Designing a nanobody against a DUF2007 protein

The target is a DUF2007 domain-containing protein from Bacteroidia, possibly just one domain of it. The site in question spans helices, strands and loops, mixing hydrophobic and acidic side chains.

Target sequence: MTNHEDLILLFTGSEINANILKEILNDNQIGCLVKNEMRSGLTAGFGGGYPEAEASLYVTNEHFERAKVLLDEFLKSFDSE

Starting nanobody: QVQLVESGGGLVQAGGSLRLSCAASGRTLRNYQVGWFRQAQGKEREFVATIGSRNGATYYTNSVKGRFTISRDDATNTVYLQMNSLKPEDTAIYYCAAITITRGSGSYRYKDEYYWGQGTQVTVSS

Folding the sequences together gives this model.
Amino acid sequence: MTNHEDLILLFTGSEINANILKEILNDNQIGCLVKNEMRSGLTAGFGGGYPEAEASLYVTNEHFERAKVLLDEFLKSFDSE
Amino acid sequence: QVQLVESGGGLVQAGGSLRLSCAASGRTLRNYQVGWFRQAQGKEREFVATIGSRNGATYYTNSVKGRFTISRDDATNTVYLQMNSLKPEDTAIYYCAAITITRGSGSYRYKDEYYWGQGTQVTVSS
């Protein structure tokens, strides 16, 4: 296999948001890999409510620029005033 | 804080329809992405559908596309999930969530929080 399968990190956050982003990318014909992050038995605090399981989402190098545009649009849907 | 209450669940035969409601109080939902999630007995909670706050963009998990429709009514501060052509595998507790996300302390790292409702049971019999 060629090196086009090299994976670049696009997003680290909750597993739920990583999976939503995965659906957005798949709808745009961008394949991705979601890896769940292991956490210790003691919780380090993130701000706000209870943290969900953390996940990292990767895309191939050739798709990264397109995926970044979709990520940026996804993040804009959360803008509050 | 936002408080969410789901309703509209129940027992329905396969092929039937239900409409779930997620009513919010304490804060308006207009600034939140709102999602529906479900958890079947013995399984992990899974994403079903979301609707964006600013642009109204909708996203669905593949197993429900064409059958489920998410919508929002800002006048009543309520989000809906219209569920058509229900199948036994749709049986689950359905939760709504108001979702926030902010950038974290590093590239590509994001903090997010969910504000969950209590859930409403949907049971689809054959």
């Amino acid at each position: 296999m060629t090196n086009h399968e090299d994976l670049i990190l696009l997003f680290t956050g909750s597993e739920i948001n990583a999976n939503i982003l995965k659906e957005i990318l798949n709808d745009n014909q961008i394949g991705c890999l979601v890896k769940n992050e292991m956490r210790s038995g003691l919780t380090a605090g993130f701000g706000g409510g209870y943290p969900e399981a953390e996940a990292s989402l990767y895309v191939t190098n050739e798709h990264f620029e397109r995926a970044k545009v979709l990520l940026d649009e996804f993040l804009k849907s959360f803008d509050s005033e | 804080q936002v408080q969410l209450v789901e309703s509209g669940g129940g027992l329905v035969q396969a092929g039937g329809s239900l409409r779930l409601s997620c009513a919010a109080s304490g804060r308006t939902l207009r600034n939140y992405q709102v999602g529906w999630f479900r958890q079947a007995q013995g399984k992990e909670r899974e994403f079903v559908a979301t609707i964006g706050s600013r642009n109204g963009a909708t996203y669905y998990t593949n197993s429900v596309k064409g059958r489920f429709t998410i919508s929002r009514d800002d006048a009543t501060n309520t989000v809906y999930l219209q569920m058509n052509s229900l199948k036994p595998e749709d049986t689950a507790i359905y939760y709504c969530a108001a979702i926030t996300i902010t950038r974290g302390s590093g590239s590509y790292r994001y903090k997010d929080e969910y504000y969950w409702g209590q859930g409403t049971q949907v049971t689809v019999s054959s």

All structures and binding outcomes here are computed, not measured. Numbering is sequential along each chain. Swaps are always in the nanobody, and each variant is compared with the working design, the best so far.

1. Problem: The starting design has no reliable pose, hence no assignable contacts. Evaluate Asn31 to Gly, Thr50 to Leu and Ile99 to Tyr: better, worse or equivalent? Solution: Predicted equivalent. The pose remains uncertain, and the starting design stays.

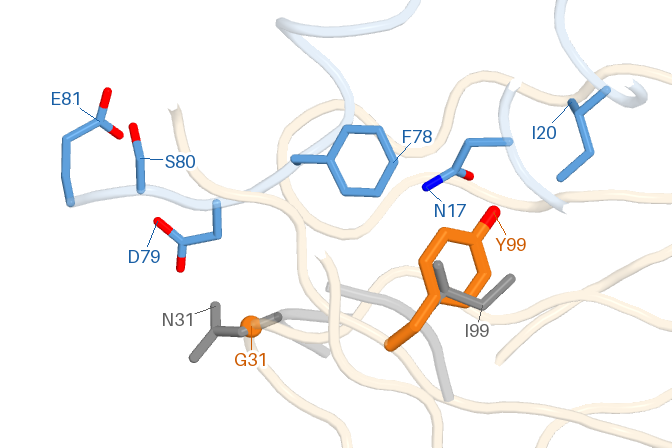
Ile99 to Tyr and Asn31 to Gly near target Phe78 and Ser80, with old side chains gray, new ones orange and target residues blue. Dashes in these pictures mark polar contacts in a single prediction; only those that persist from model to model count as bonds in the text.

2. Problem: Gln33, in CDR1, likewise has no known partners. Would Gln33 to Gly mature affinity? Solution: Yes, predicted affinity rises greatly, and this becomes the working design. A pose emerges, with Gly33 grazing target Ser77 and Phe78. Removing the side chain probably lets that helix approach.

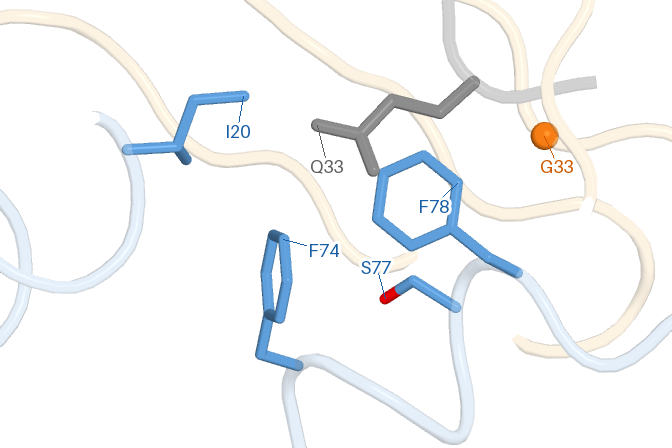
Gln33 to Gly near target Ser77 and Phe78.

3. Problem: Gly33 brushes target Ser77 and Phe78. Tag Gly33 to Glu as better, worse or a tie. Solution: Far worse, by prediction, with no dependable pose. Glutamate is about as large as glutamine, suggesting that space here is tight.

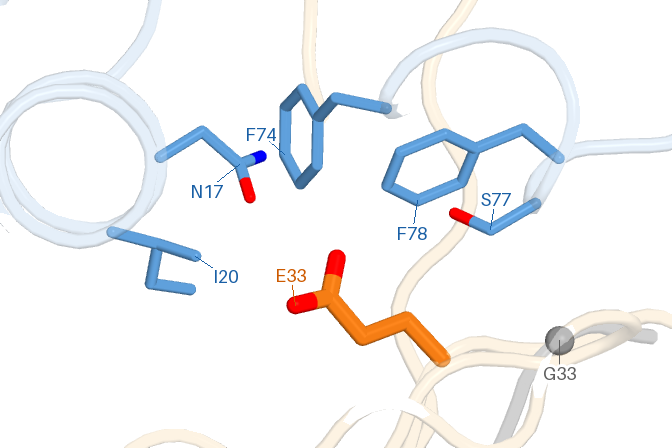
Gly33 to Glu near target Ser77 and Phe78.

4. Problem: In CDR3, Ile99 rests on target Phe78, Ser107 has no steady partner, and Tyr114 contacts target Ile16 and hydrogen-bonds to Asn17. What's the verdict on Ile99 to Leu, Ser107 to Tyr and Tyr114 to Asn? Solution: Unfavourable, with weaker predicted binding. Leu99 keeps its contact and Tyr107 finds none, while Asn114 only skims target Ser14 and Asn17. Losing the ring at 114 is a plausible cause.

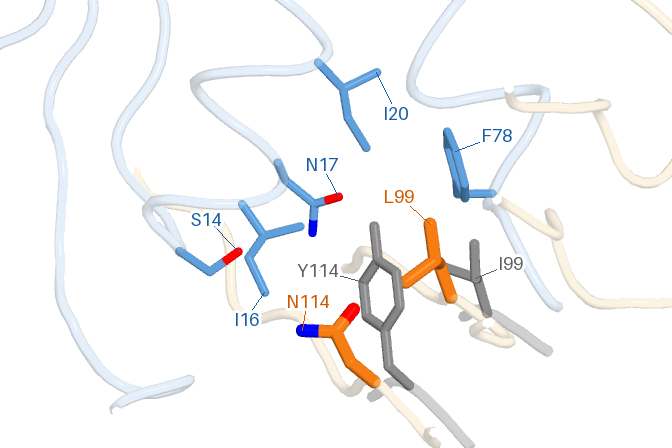
Tyr114 to Asn and Ile99 to Leu near target Ile16, Asn17 and Phe78.

5. Problem: Ile101 lies against target Asn17, Phe74 and Phe78, sharing a backbone hydrogen bond with Phe78. Asp112 hydrogen-bonds to target Ser14 and Asn17. How do Ile101 to Arg and Asp112 to Phe compare? Solution: A better predicted binder, and the new working design. Arg101 keeps the backbone bond, contacts target Leu75 and Phe78, and forms a salt bridge with Asp79. Phe112 nestles against target Phe11, Asn17, Leu75 and Phe78. Charge pairing and hydrophobic burial may both help.

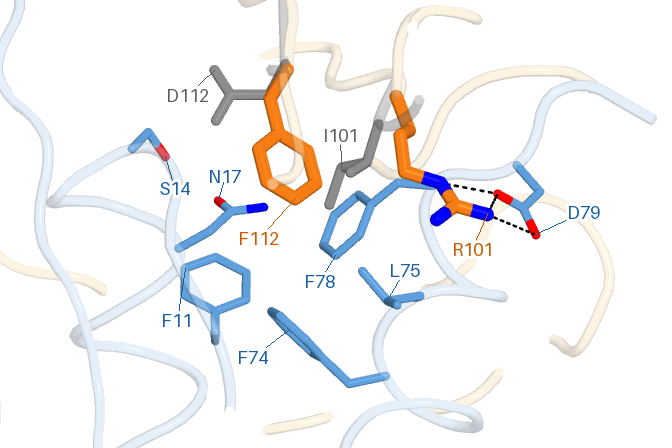
Ile101 to Arg and Asp112 to Phe near target Phe11, Leu75, Phe78 and Asp79.

6. Problem: Arg101 pairs with target Asp79, and Tyr110 covers target Phe11, Leu71 and Leu75. Would Arg101 to Gln with Tyr110 to Trp mature affinity? Solution: No, predicted affinity erodes. Trp110 preserves those contacts, but Gln101 reduces the salt bridge to a hydrogen bond and leaves target Leu75, which may explain the decline.

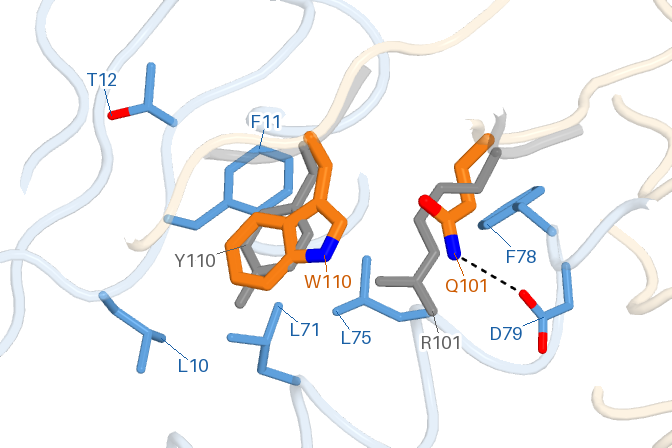
Tyr110 to Trp and Arg101 to Gln near target Phe11, Leu75 and Asp79.

7. Problem: Ser53, in CDR2, hydrogen-bonds to the target backbone at Ser77 and Asp79, while Arg101 and Phe112 share target Leu75 and Phe78. Which tag fits Ser53 to Gly, Arg101 to Ala and Phe112 to Asp? Solution: Far worse in the model. Gly53 keeps only its backbone bond to target Ser77, Ala101 hardly makes contact, and Asp112 bonds to target Ser14 and Asn17 instead of the hydrophobic patch. Any of these could contribute.

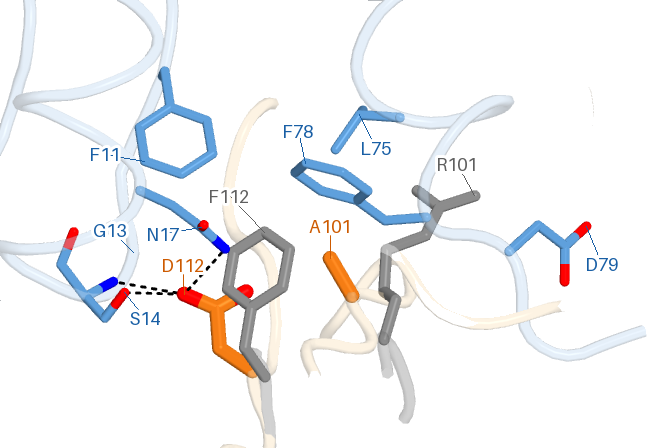
Phe112 to Asp and Arg101 to Ala near target Ser14, Phe78 and Asp79.

8. Problem: Asn31 touches target Ser80, and Phe112 occupies the patch around target Phe11. What's the verdict on Asn31 to Asp with Phe112 to Ile? Solution: Much weaker predicted binding, without a reliable pose. Isoleucine may underfill the patch, or Asp31 may repel the target's acidic tail.

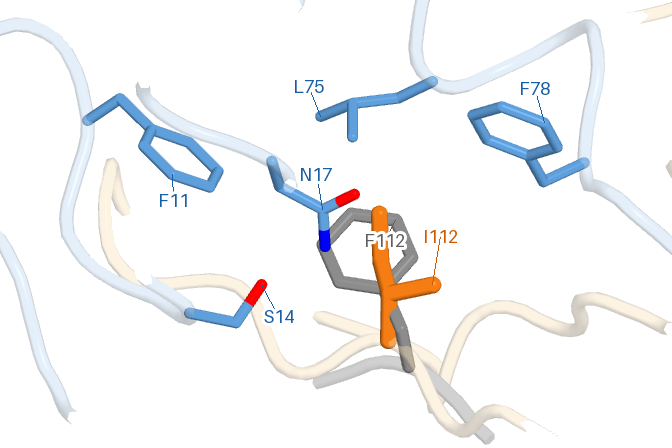
Phe112 to Ile near target Phe11, Leu75 and Phe78.

9. Problem: Tyr108, in CDR3, leans on target Leu9, Leu10 and Phe64, and its backbone bonds to target Thr12. Evaluate Tyr108 to His. Solution: Equivalent by prediction, so Tyr108 stays. His108 retains only target Leu9 and the backbone bond, suggesting the other contacts add little.

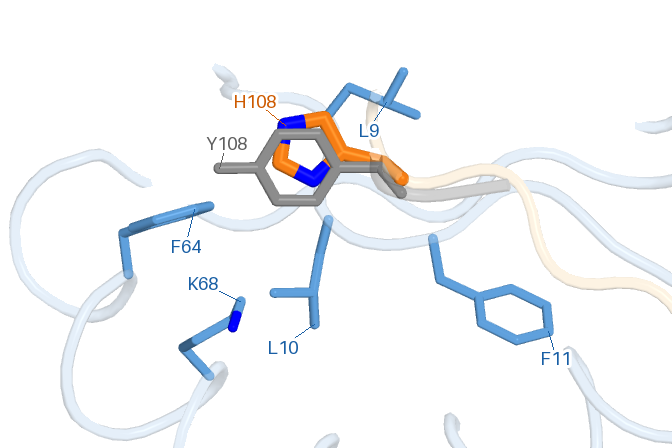
Tyr108 to His near target Leu9, Leu10 and Phe64.

10. Problem: Phe112 touches target Phe11, Asn17, Leu75 and Phe78. Would Phe112 to Leu mature affinity? Solution: No, predicted affinity falls steeply. Leu112 misses target Phe11 and Leu75, and neighbouring hydrogen bonds to the backbone of target Ser77 and Phe78 disappear. Hydrophobicity alone seems insufficient without the ring's reach.

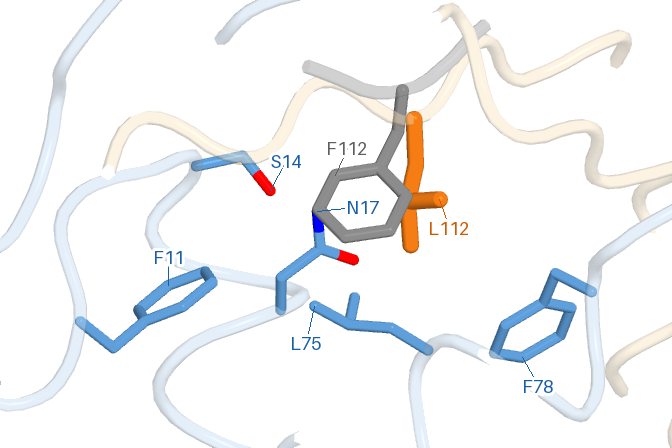
Phe112 to Leu near target Phe11, Leu75 and Phe78.

11. Problem: Ile99 meets target Phe78, while Tyr114 lies against target Ser14 and Ile16 and hydrogen-bonds to Ser14 and Asn17. Tag Ile99 to Leu with Tyr114 to Asp. Solution: Predicted far worse, with the pose unresolved. Leu99 holds its contact in variant 4, so suspicion falls on placing a charge beside target Ile16.

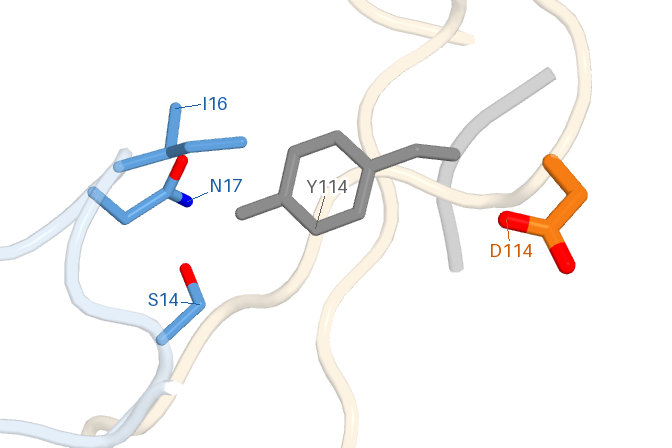
Tyr114 to Asp, overlaid on the earlier design's pose, near target Ser14, Ile16 and Asn17.

12. Problem: Ile99 contacts target Phe78, Tyr108 lies by target Leu9, and Arg109 touches target Thr12 and forms a salt bridge with Glu54. What's the verdict on Ile99 to Arg, Tyr108 to Trp and Arg109 to His? Solution: Strongly unfavourable for predicted binding. No trustworthy pose remains; a buried charge at 99 or a broken salt bridge could be responsible.

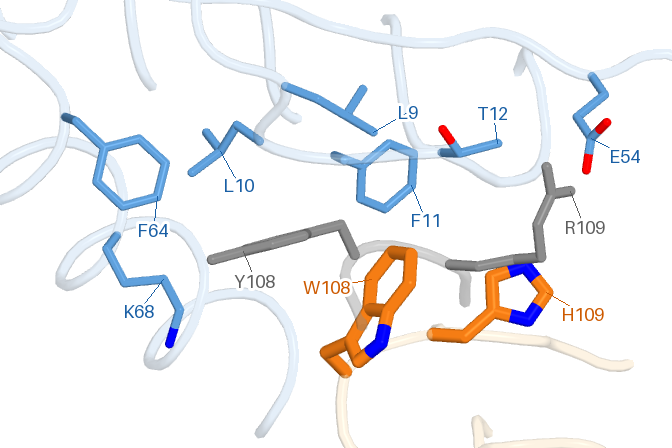
Tyr108 to Trp and Arg109 to His, overlaid on the earlier design's pose, near target Leu9, Thr12 and Glu54.

13. Problem: Tyr110 covers target Phe11, Leu71 and Leu75, and Tyr114 bonds to target Ser14 and Asn17. Evaluate Tyr110 to Phe with Tyr114 to Lys. Solution: A far worse predicted binder, lacking a settled pose. Phe110 keeps a ring, making Lys114 the likelier cause, though neither is tested alone.

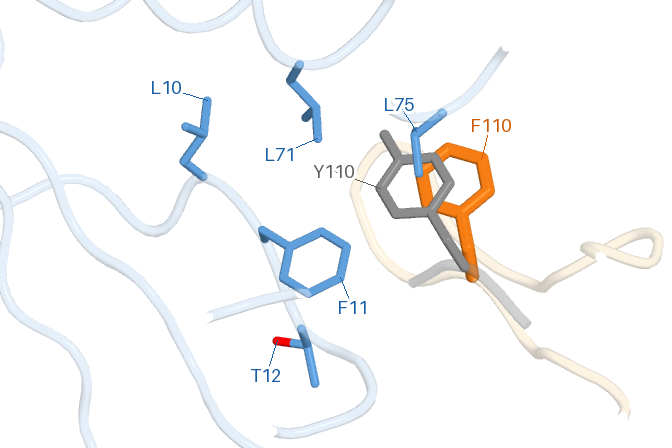
Tyr110 to Phe near target Phe11, Leu71 and Leu75.

14. Problem: In CDR2, Gly52 grazes target Ser77 and Tyr59 rests on target Ile24 and Phe74; Arg109 pairs with target Glu54. Would Gly52 to Asp, Tyr59 to Asp and Arg109 to Leu mature affinity? Solution: No, predicted affinity drops sharply and the pose becomes uncertain. Adding acids and removing a base probably suits this acidic target poorly.

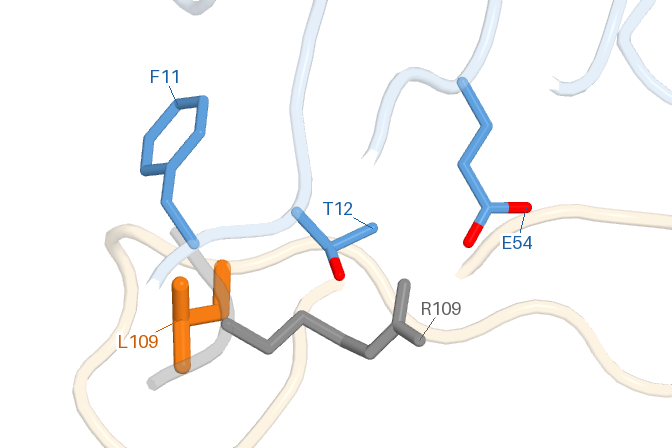
Arg109 to Leu near target Thr12 and Glu54.

15. Problem: Phe112 spans target Phe11, Leu75 and Phe78. Tag Phe112 to Asp on its own. Solution: Far worse as modelled, with no reliable pose. This isolated reversal suggests that Phe112 supplies at least part of variant 5's gain.

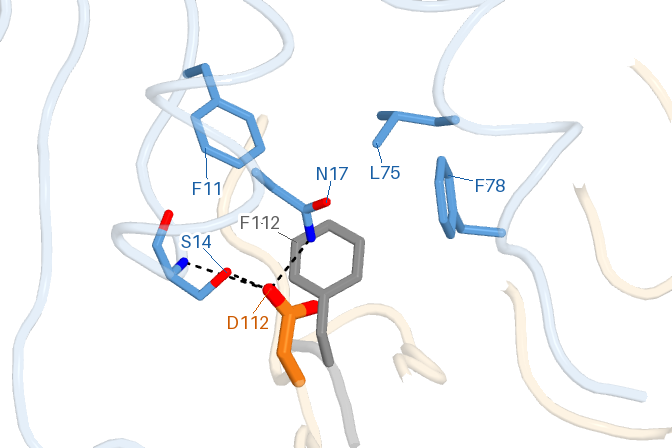
Phe112 to Asp near target Phe11, Leu75 and Phe78.

16. Problem: Tyr114 touches target Ser14, Ile16 and Asn17. What's the verdict on Tyr114 to Val? Solution: Unfavourable, with weaker predicted binding. Val114 makes no lasting contact, and framework Phe37 leaves target Ile20. Valine presumably lacks the reach and hydrogen bonding needed.

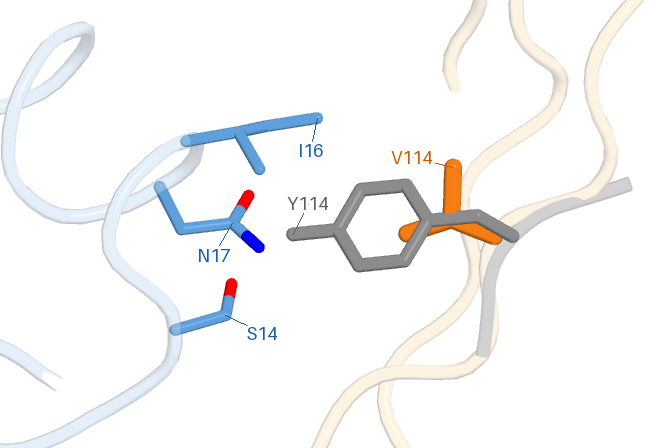
Tyr114 to Val near target Ser14, Ile16 and Asn17.

17. Problem: Arg101 pairs with target Asp79, Phe112 covers target Phe11, and Tyr114 meets target Ile16. Evaluate Arg101 to Ile, Phe112 to Asp and Tyr114 to Val. Solution: A far worse predicted binder. Ile101 still contacts target Phe78 but offers no salt bridge, Asp112 turns to target Ser14 and Asn17, and Val114 disengages. The last two swaps each hurt alone too.

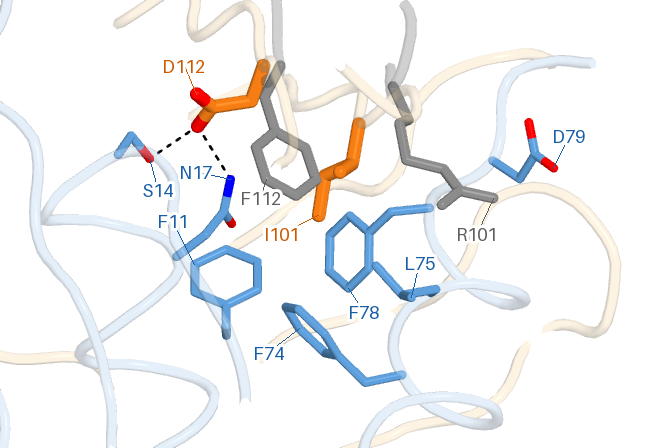
Arg101 to Ile and Phe112 to Asp near target Asn17, Phe78 and Asp79.

18. Problem: Ala57, in CDR2, brushes target Ser77, Thr100 bonds to the backbone of target Phe78, and Tyr108 leans on target Leu9, Leu10 and Phe64. Would Ala57 to Ile, Thr100 to Lys and Tyr108 to Gly mature affinity? Solution: Yes, predicted affinity improves, and all three are kept. Ile57 reaches target Glu73, Lys100 skims target Phe78 and Ser80, and Gly108 keeps only the backbone bond to target Thr12. These contacts do not clearly explain the gain.

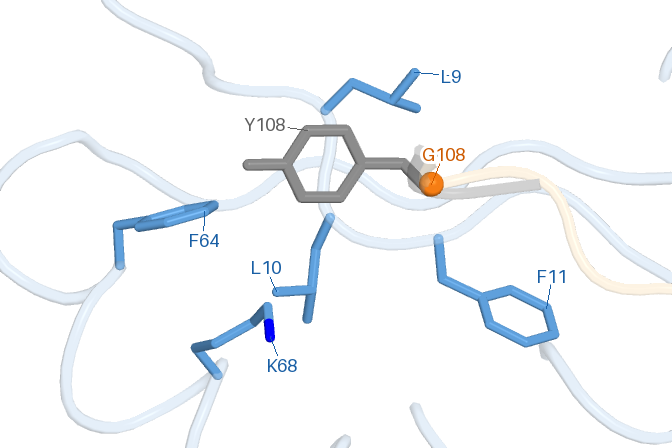
Tyr108 to Gly near target Leu9, Leu10 and Phe64.

Variant 18 is the best overall, carrying Gly33, Ile57, Lys100, Arg101, Gly108 and Phe112. Its predicted binding far exceeds the starting design's, though the modelled interface is only moderately certain.

Final nanobody: QVQLVESGGGLVQAGGSLRLSCAASGRTLRNYGVGWFRQAQGKEREFVATIGSRNGITYYTNSVKGRFTISRDDATNTVYLQMNSLKPEDTAIYYCAAIKRTRGSGSGRYKFEYYWGQGTQVTVSS

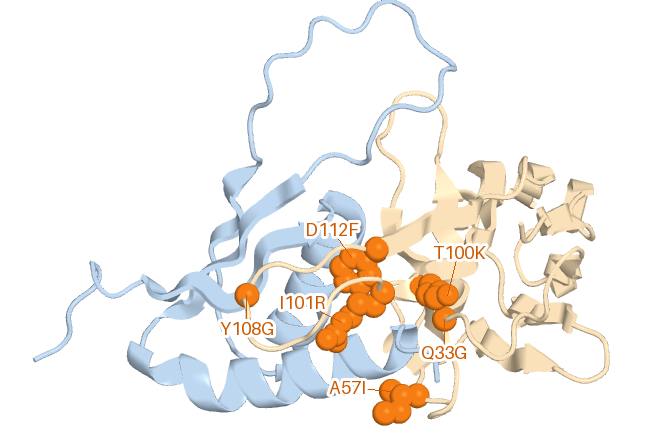
The final complex, with the target pale blue, the nanobody pale orange and side chains that differ from the start as orange spheres.

What does this target want? The predictions favor glycine at nanobody position 33, phenylalanine at 112 against target Phe11, Leu75 and Phe78, and tyrosine at 114 beside target Ser14, Ile16 and Asn17. With less direct evidence, they favor arginines at 101 and 109 facing target Asp79 and Glu54, a ring at 110, and hydrophobic residues at 59 and 99. Position 108 appears to need only its backbone. They argue against long side chains at 33, smaller or charged replacements at 112 and 114, and added acids at this interface.